Nanobody interface chemistry on a type VI secretion protein

The surface this nanobody covers, on a type VI secretion protein from Erwiniaceae, combines a short strand, neighbouring hydrophobic side chains and an acidic stretch of helix. All structures and binding outcomes here come from computation, and none from measurement.

Target sequence: MKKFLMLFALTLSPAALAITPPVPDSFKQPQIFSNWLLNRCAGKASTDKAFTNDAFKSASAWLEVSHLPVEAFSDGDKLINAYLKMNLTGSVTGNFNMMKCTLLSQSQDAEALYNKYKK

Starting nanobody: QVQLQESGGGLVQAGGSLRLSCAASGTTVSIRPVGWYRQAPGKERELVAGILSRDLRVYADSVKGRFTISRDNAKNTVYLQMNSLKPEDTAVYYCAVARRGGLSLSGRGAYWGQGTQVTVSS

Co-folded model of the target and the binder:
Amino acid sequence: MKKFLMLFALTLSPAALAITPPVPDSFKQPQIFSNWLLNRCAGKASTDKAFTNDAFKSASAWLEVSHLPVEAFSDGDKLINAYLKMNLTGSVTGNFNMMKCTLLSQSQDAEALYNKYKK
Amino acid sequence: QVQLQESGGGLVQAGGSLRLSCAASGTTVSIRPVGWYRQAPGKERELVAGILSRDLRVYADSVKGRFTISRDNAKNTVYLQMNSLKPEDTAVYYCAVARRGGLSLSGRGAYWGQGTQVTVSS
Repeated sequence: MKKFLMLFALTLSPAALAITPPVPDSFKQPQIFSNWLLNRCAGKASTDKAFTNDAFKSASAWLEVSHLPVEAFSDGDKLINAYLKMNLTGSVTGNFNMMKCTLLSQSQDAEALYNKYKK
Repeated sequence: QVQLQESGGGLVQAGGSLRLSCAASGTTVSIRPVGWYRQAPGKERELVAGILSRDLRVYADSVKGRFTISRDNAKNTVYLQMNSLKPEDTAVYYCAVARRGGLSLSGRGAYWGQGTQVTVSS
């Protein structure tokens, strides 16, 4: 008569499915340069001061782990300015500035600039 | 082998219109980014207009509102409608089809046509 079910609450630590983000210096040098281009471009495209400050700080973090000489980043700014002058139009109205920055960072122009300055 | 043949260039007065055509063979323009570039004497080649995806077009700021890129998939042909032409539009116009990835500002790595001259007189 009467089953006694003793539920033992096993306090398992959630062995967390911890998402460990990669650190900047674990990236390959071409990707580090692409990430710099993306963040720098996003900051130059924005008129929101808080966003611009964050984007430029993020770009600086990528620059710190780059092996490229300073001239690569000077030429990178010129390439960014050229991409931001493009006029993109799509099925919805918009400036598509983040698309311009994405296109730049993954472009063969960015690859060629990296290759110009890599050792 | 990919071959691109431009046509429709010529001499036109300022304010006039031209339609450039690019017939492609050995590739399918419906599934690749395509574009028009131009080069004036003594200047670098510049992207004028491109179809980057089904729903995304690009135009140089200098031609926005005047030029329209389109394609006819049945004819495997890309077009550039050029309206309100200015002397500054004088250049050799090149068709390009992306080989690997997308089009870039320089067109580096693309398949290229031989070009067609557009001359706009004042």

Numbering is sequential along each chain, not by an antibody scheme. The binder's CDR2 loop follows the target strand, Asn87 to Thr89, while CDR3 meets the helices around target Tyr83 and Asp109. Each variant changes the parent sequence, meaning the best binder design so far.

Binder Arg100 forms a salt bridge with target Glu111 and a backbone hydrogen bond with Gln108. What does R100N do?

Result: Predicted affinity holds steady, and the parent sequence stays. Asn100 only grazes target Gln108, so the salt bridge appears dispensable.

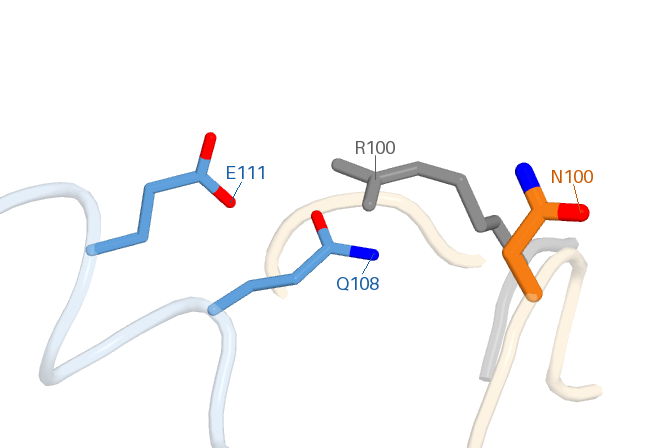
R100N beside target Gln108 and Glu111, with the old side chain gray, the new one orange and target residues blue. In every panel, a dashed line is a polar contact in that particular model; some don't hold up in repeat predictions, and the text doesn't count them.

Binder Asp55 bonds backbone to backbone with target Ser91. How does D55G fare?

Result: The modelled interface is about as good as before. Glycine keeps the bond, which needs no side chain, but is not adopted.

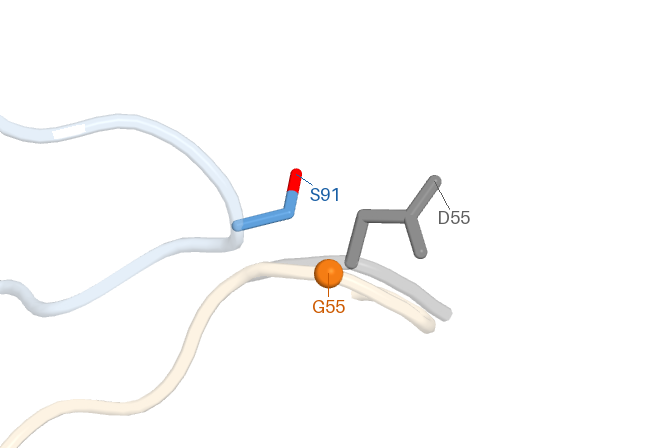
D55G beside target Ser91.

Binder Leu56 rests against target Leu88, Phe96 and Met99. What follows from L56F?

Result: Predicted binding is much the same, so leucine stays. Phe56 keeps these partners and adds target Gly90, suggesting room for a ring.

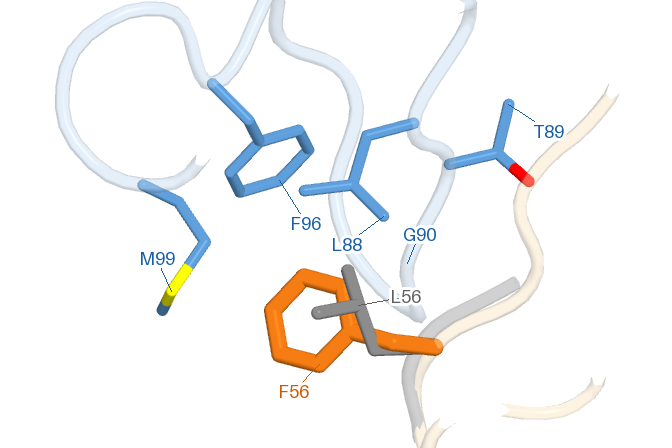
L56F among target Leu88, Phe96 and Met99.

Binder Tyr59 pairs its backbone with target Asn87, and Arg100 bridges to target Glu111. What about Y59K with R100M?

Result: Predicted affinity is essentially unchanged, and neither change is kept. Lys59 preserves the backbone bond, Met100 loses the bridge, and binder Lys64 leaves target Asn87.

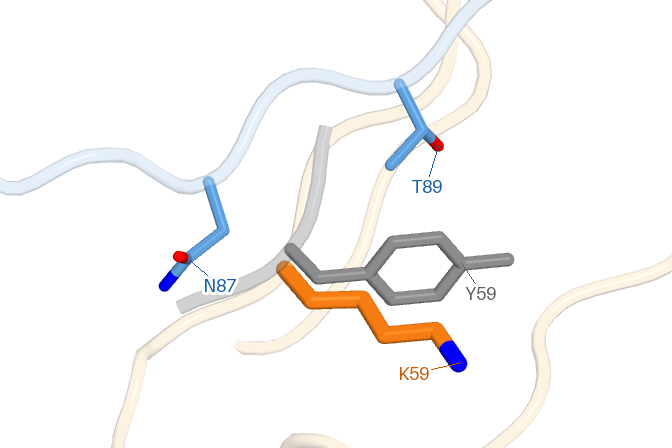
Y59K beside target Asn87 and Thr89.

Binder Arg54 has no consistent partner, while Arg108 forms a salt bridge with target Asp109 and touches Ala112. What happens with R54S and R108E?

Result: Predicted affinity decreases sharply, and no reliable bound arrangement emerges. Glutamate may be repelled by the acidic helix, though R54S could contribute.

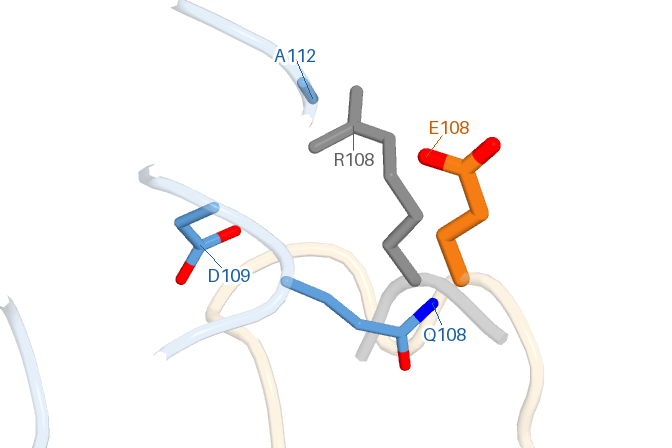
R108E with target Gln108, Asp109 and Ala112.

Binder Arg57 bonds to the backbone of target Thr89, and Val58 lies against target Met86 and Leu88. How do R57Y and V58Y fare together?

Result: This variant is expected to be a much weaker binder, and its placement is uncertain. Tyrosine may be too bulky at 58, but neither change is isolated.

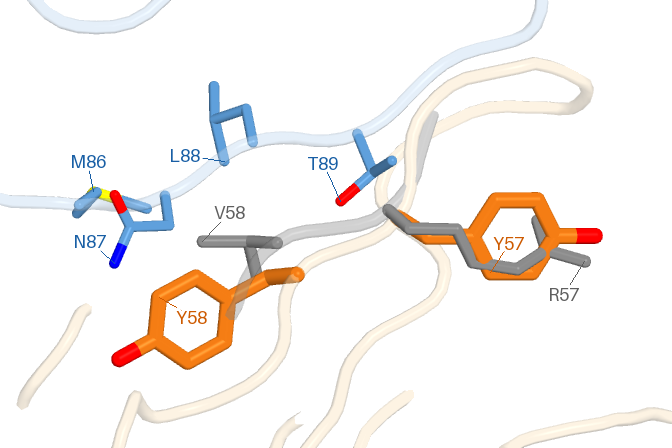
V58Y and R57Y along target Met86 to Thr89.

Binder Leu56 covers the hydrophobic patch around target Phe96, and Arg108 pairs with target Asp109. What comes of L56D plus R108H?

Result: The pair is predicted to diminish binding greatly, leaving no dependable complex. Burying aspartate's charge among hydrophobic groups is a plausible cause.

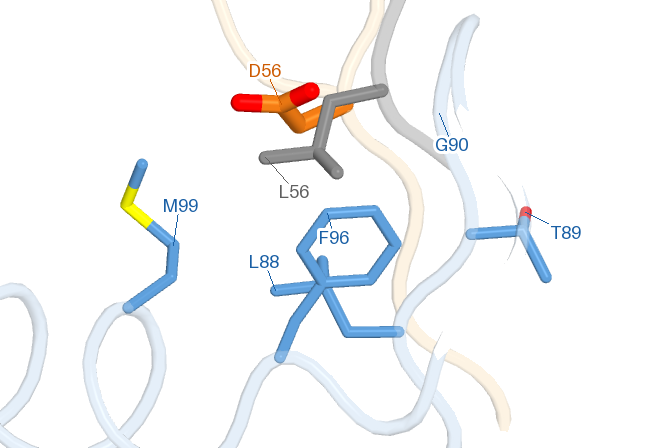
L56D with target Leu88, Phe96 and Met99.

Binder Ser104 hydrogen-bonds to target Asp109, and Tyr59 to the backbone of target Asn87. What do Y59K and S104A do?

Result: Predicted affinity increases, and both changes enter the parent sequence. Lys59 keeps the backbone bond, Ala104 merely brushes target Tyr83, Gln108 and Asp109, and binder Lys64 again leaves Asn87. These contacts do not explain the gain.

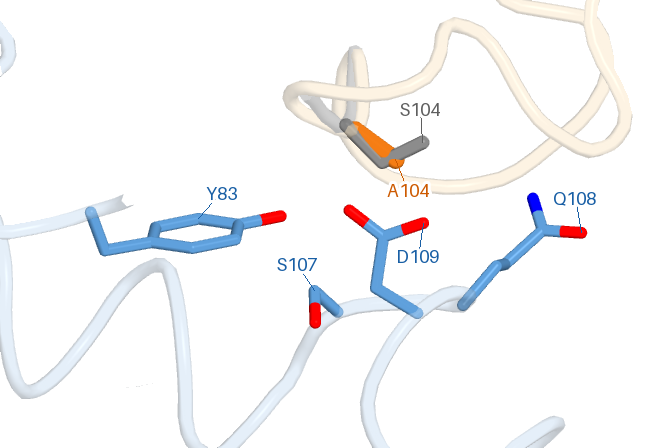
S104A near target Tyr83, Gln108 and Asp109.

Binder Leu105 nestles against target Ala82, Tyr83 and Met86, whereas Gly102 makes no lasting contact. What is the effect of G102S with L105Q?

Result: The modelled interface deteriorates severely, with no trustworthy placement. A polar amide probably suits this hydrophobic site poorly, although losing glycine's flexibility may also matter.

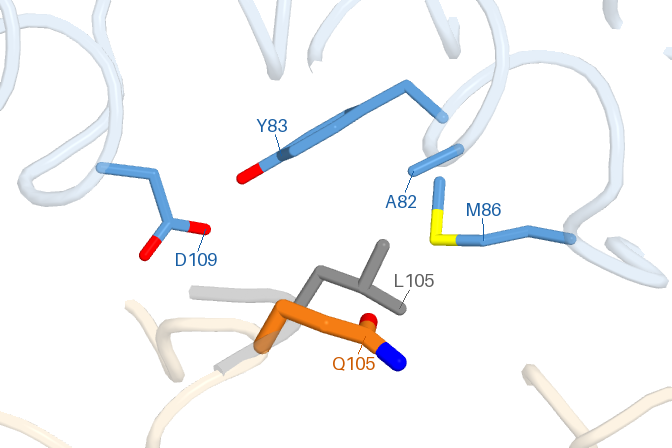
L105Q with target Ala82, Tyr83, Met86 and Asp109.

Binder Leu56 and Leu105 occupy the patches around target Phe96 and Tyr83, respectively. What if L56H and L105V come together?

Result: Expected binding stays level, and both leucines remain. His56 touches target Leu88, Gly90 and Met99, while Val105 holds Tyr83. Binder Leu47 and Leu52 now reach target Met86 and Leu88, perhaps offsetting lost contacts.

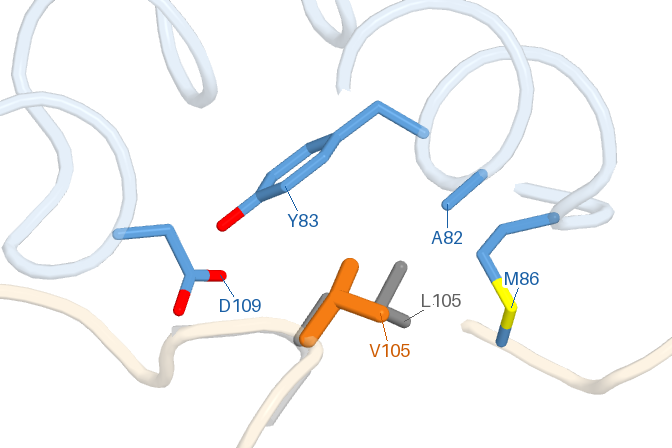
L105V near target Ala82, Tyr83, Met86 and Asp109.

Binder Leu56 touches target Leu88, Phe96 and Met99, and Arg108 now meets target Gln108, Asp109 and Ala112. How about L56W with R108V?

Result: The combination is predicted to boost binding and is carried forward. Trp56 adds target Thr89 and Gly90, Val108 retains only target Gln108, and binder Val58 loses Leu88. The broad ring may outweigh the lost salt bridge, but the credit cannot be divided.

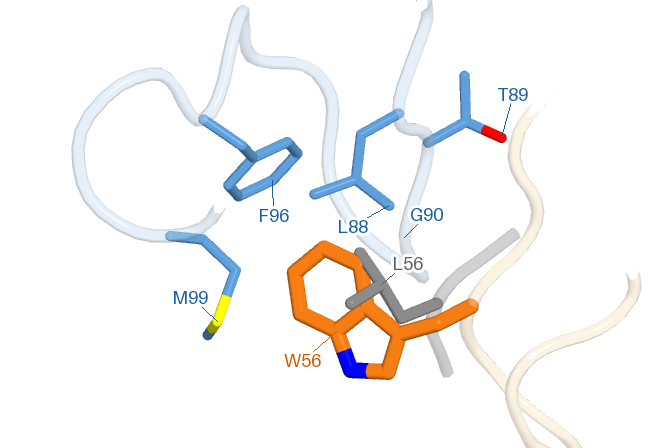
L56W among target Leu88, Thr89, Gly90, Phe96 and Met99.

Binder Trp56 spans that patch, and Ser106 holds target Asp109 through backbone and side-chain hydrogen bonds. What do W56F and S106R bring?

Result: Predicted affinity decreases steeply. Phe56 keeps most partners, but Arg106 loses both bonds despite its complementary charge. Since phenylalanine was tolerated earlier, losing serine is the likelier cause.

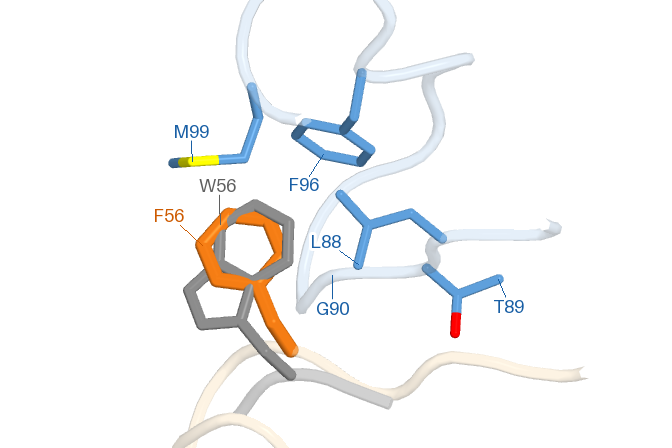
W56F among target Leu88, Phe96 and Met99.

Binder Leu105 contacts target Ala82, Tyr83 and Met86, while binder Gly109 skims target Gln108. Where do L105R and G109A lead?

Result: A far weaker binder is expected. Arg105 loses target Met86 and the backbone bond to Tyr83, while Ala109 remains peripheral. Charge in a hydrophobic site is the probable cost.

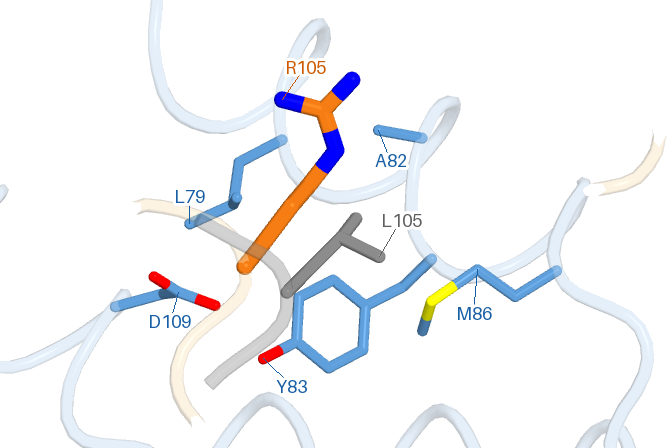
L105R near target Ala82, Tyr83, Met86 and Asp109.

Backbone bonds link binder Arg57 to target Thr89, and binder Leu105 to target Tyr83 and Asp109. What happens with R57I and L105P?

Result: The modelled interface deteriorates greatly. Ile57 keeps its bonds, but Pro105 loses its own, and binder Ser106 loses its backbone bond to Asp109. Proline, rigid and lacking an amide hydrogen, probably disrupts this loop.

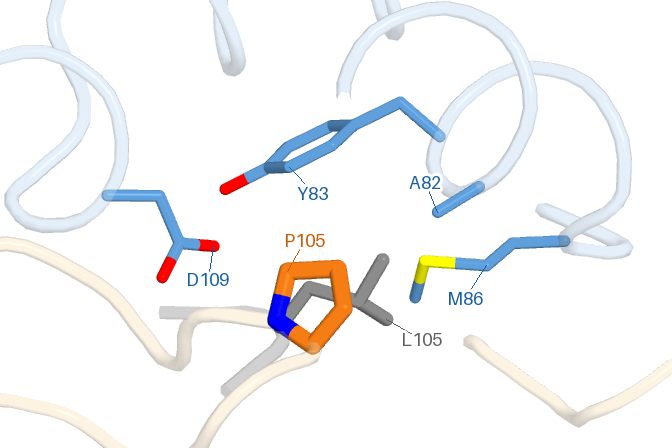
L105P near target Ala82, Tyr83, Met86 and Asp109.

Binder Arg57 pairs with target Thr89, and Gly102 now lightly touches target Gln108. How do R57Y and G102I fare?

Result: They are predicted to diminish binding. Tyr57 keeps the backbone pairing but loses another bond to Thr89, and Ile102 reaches target Leu103. The contacts leave the cause unclear.

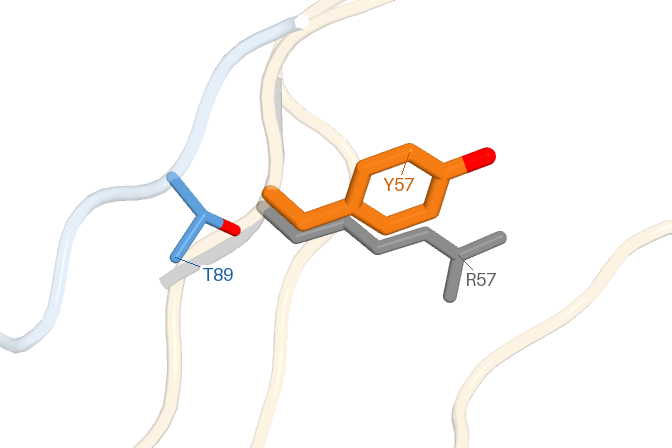
R57Y beside target Thr89.

Binder Leu52 grazes target Leu88 and Leu103, while Ser106 bonds to target Asp109. What follows from L52F with S106Q?

Result: Predicted affinity decreases. Phe52 finds no stable partner, Gln106 loses the bonds, and binder Leu105 slips from target Ala82. Glutamine may be too long to reproduce serine's geometry.

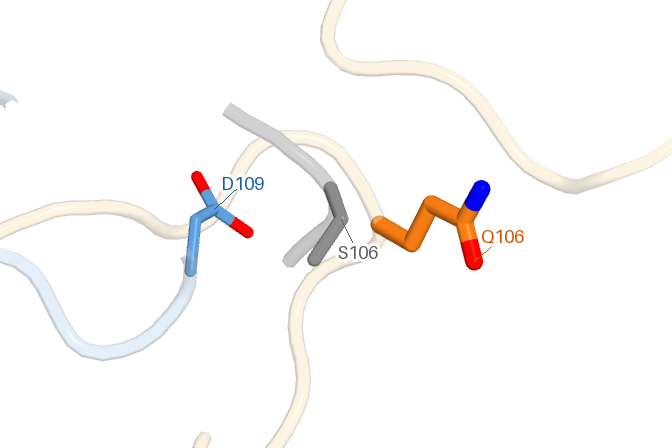
S106Q beside target Asp109.

Binder Val58 now leans only on target Met86. What does V58I do?

Result: The modelled interface improves, giving a new parent sequence. Ile58 touches both target Met86 and Leu88, and binder Leu47 joins in at Met86. The extra carbon probably fills a small hydrophobic gap.

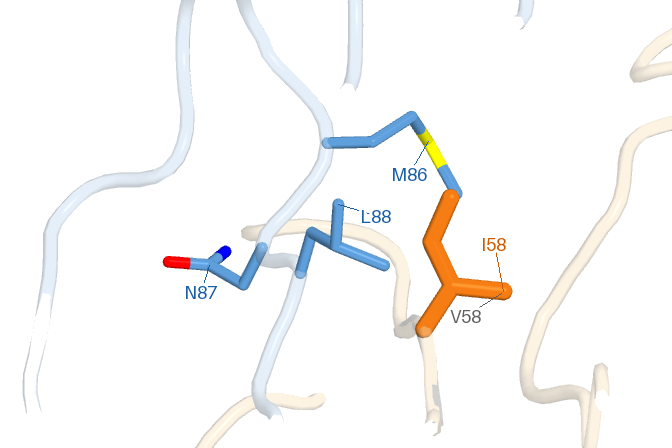
V58I beside target Met86, Asn87 and Leu88.

Binder Ile58 spans target Met86 and Leu88, and Ser106 still holds target Asp109. What about I58T with S106V?

Result: This variant is expected to be a much weaker binder, with no convincing bound structure. Threonine brings a hydroxyl to a hydrophobic site and valine removes one from a polar site, so either could be responsible.

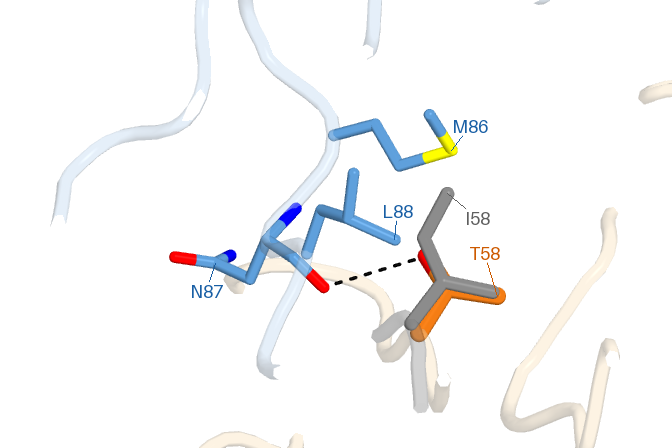
I58T with target Met86, Asn87 and Leu88.

The best design overall carries L56W, V58I, Y59K, S104A and R108V. It has a confidently modelled interface and is expected to be a far stronger binder than the start.

Final nanobody: QVQLQESGGGLVQAGGSLRLSCAASGTTVSIRPVGWYRQAPGKERELVAGILSRDWRIKADSVKGRFTISRDNAKNTVYLQMNSLKPEDTAVYYCAVARRGGLALSGVGAYWGQGTQVTVSS

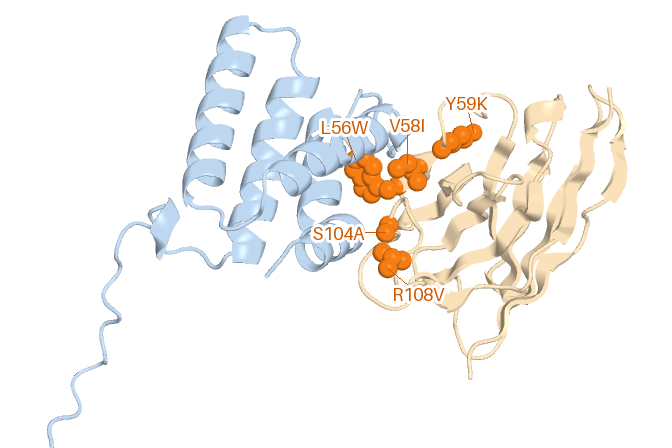
The final complex, with the target pale blue, the binder pale orange and side chains differing from the start as orange spheres.

What, then, does this target want? In CDR2, the predictions favor a broad ring at binder position 56, tryptophan in the best design, over target Leu88, Phe96 and Met99, and isoleucine at 58 against target Met86 and Leu88. Binder positions 57 and 59 hold the target strand through their backbones.

In CDR3, they favor an aliphatic residue such as leucine at 105 against target Tyr83, and serine at 106 for hydrogen bonding to target Asp109. The salt bridges from binder positions 100 and 108 appear optional.

Though the evidence comes from paired changes, the predictions argue against acidic residues at binder positions 56 and 108, tyrosine at 57, aromatic or polar residues at 58, polar or charged residues or proline at 105, and replacing Ser106.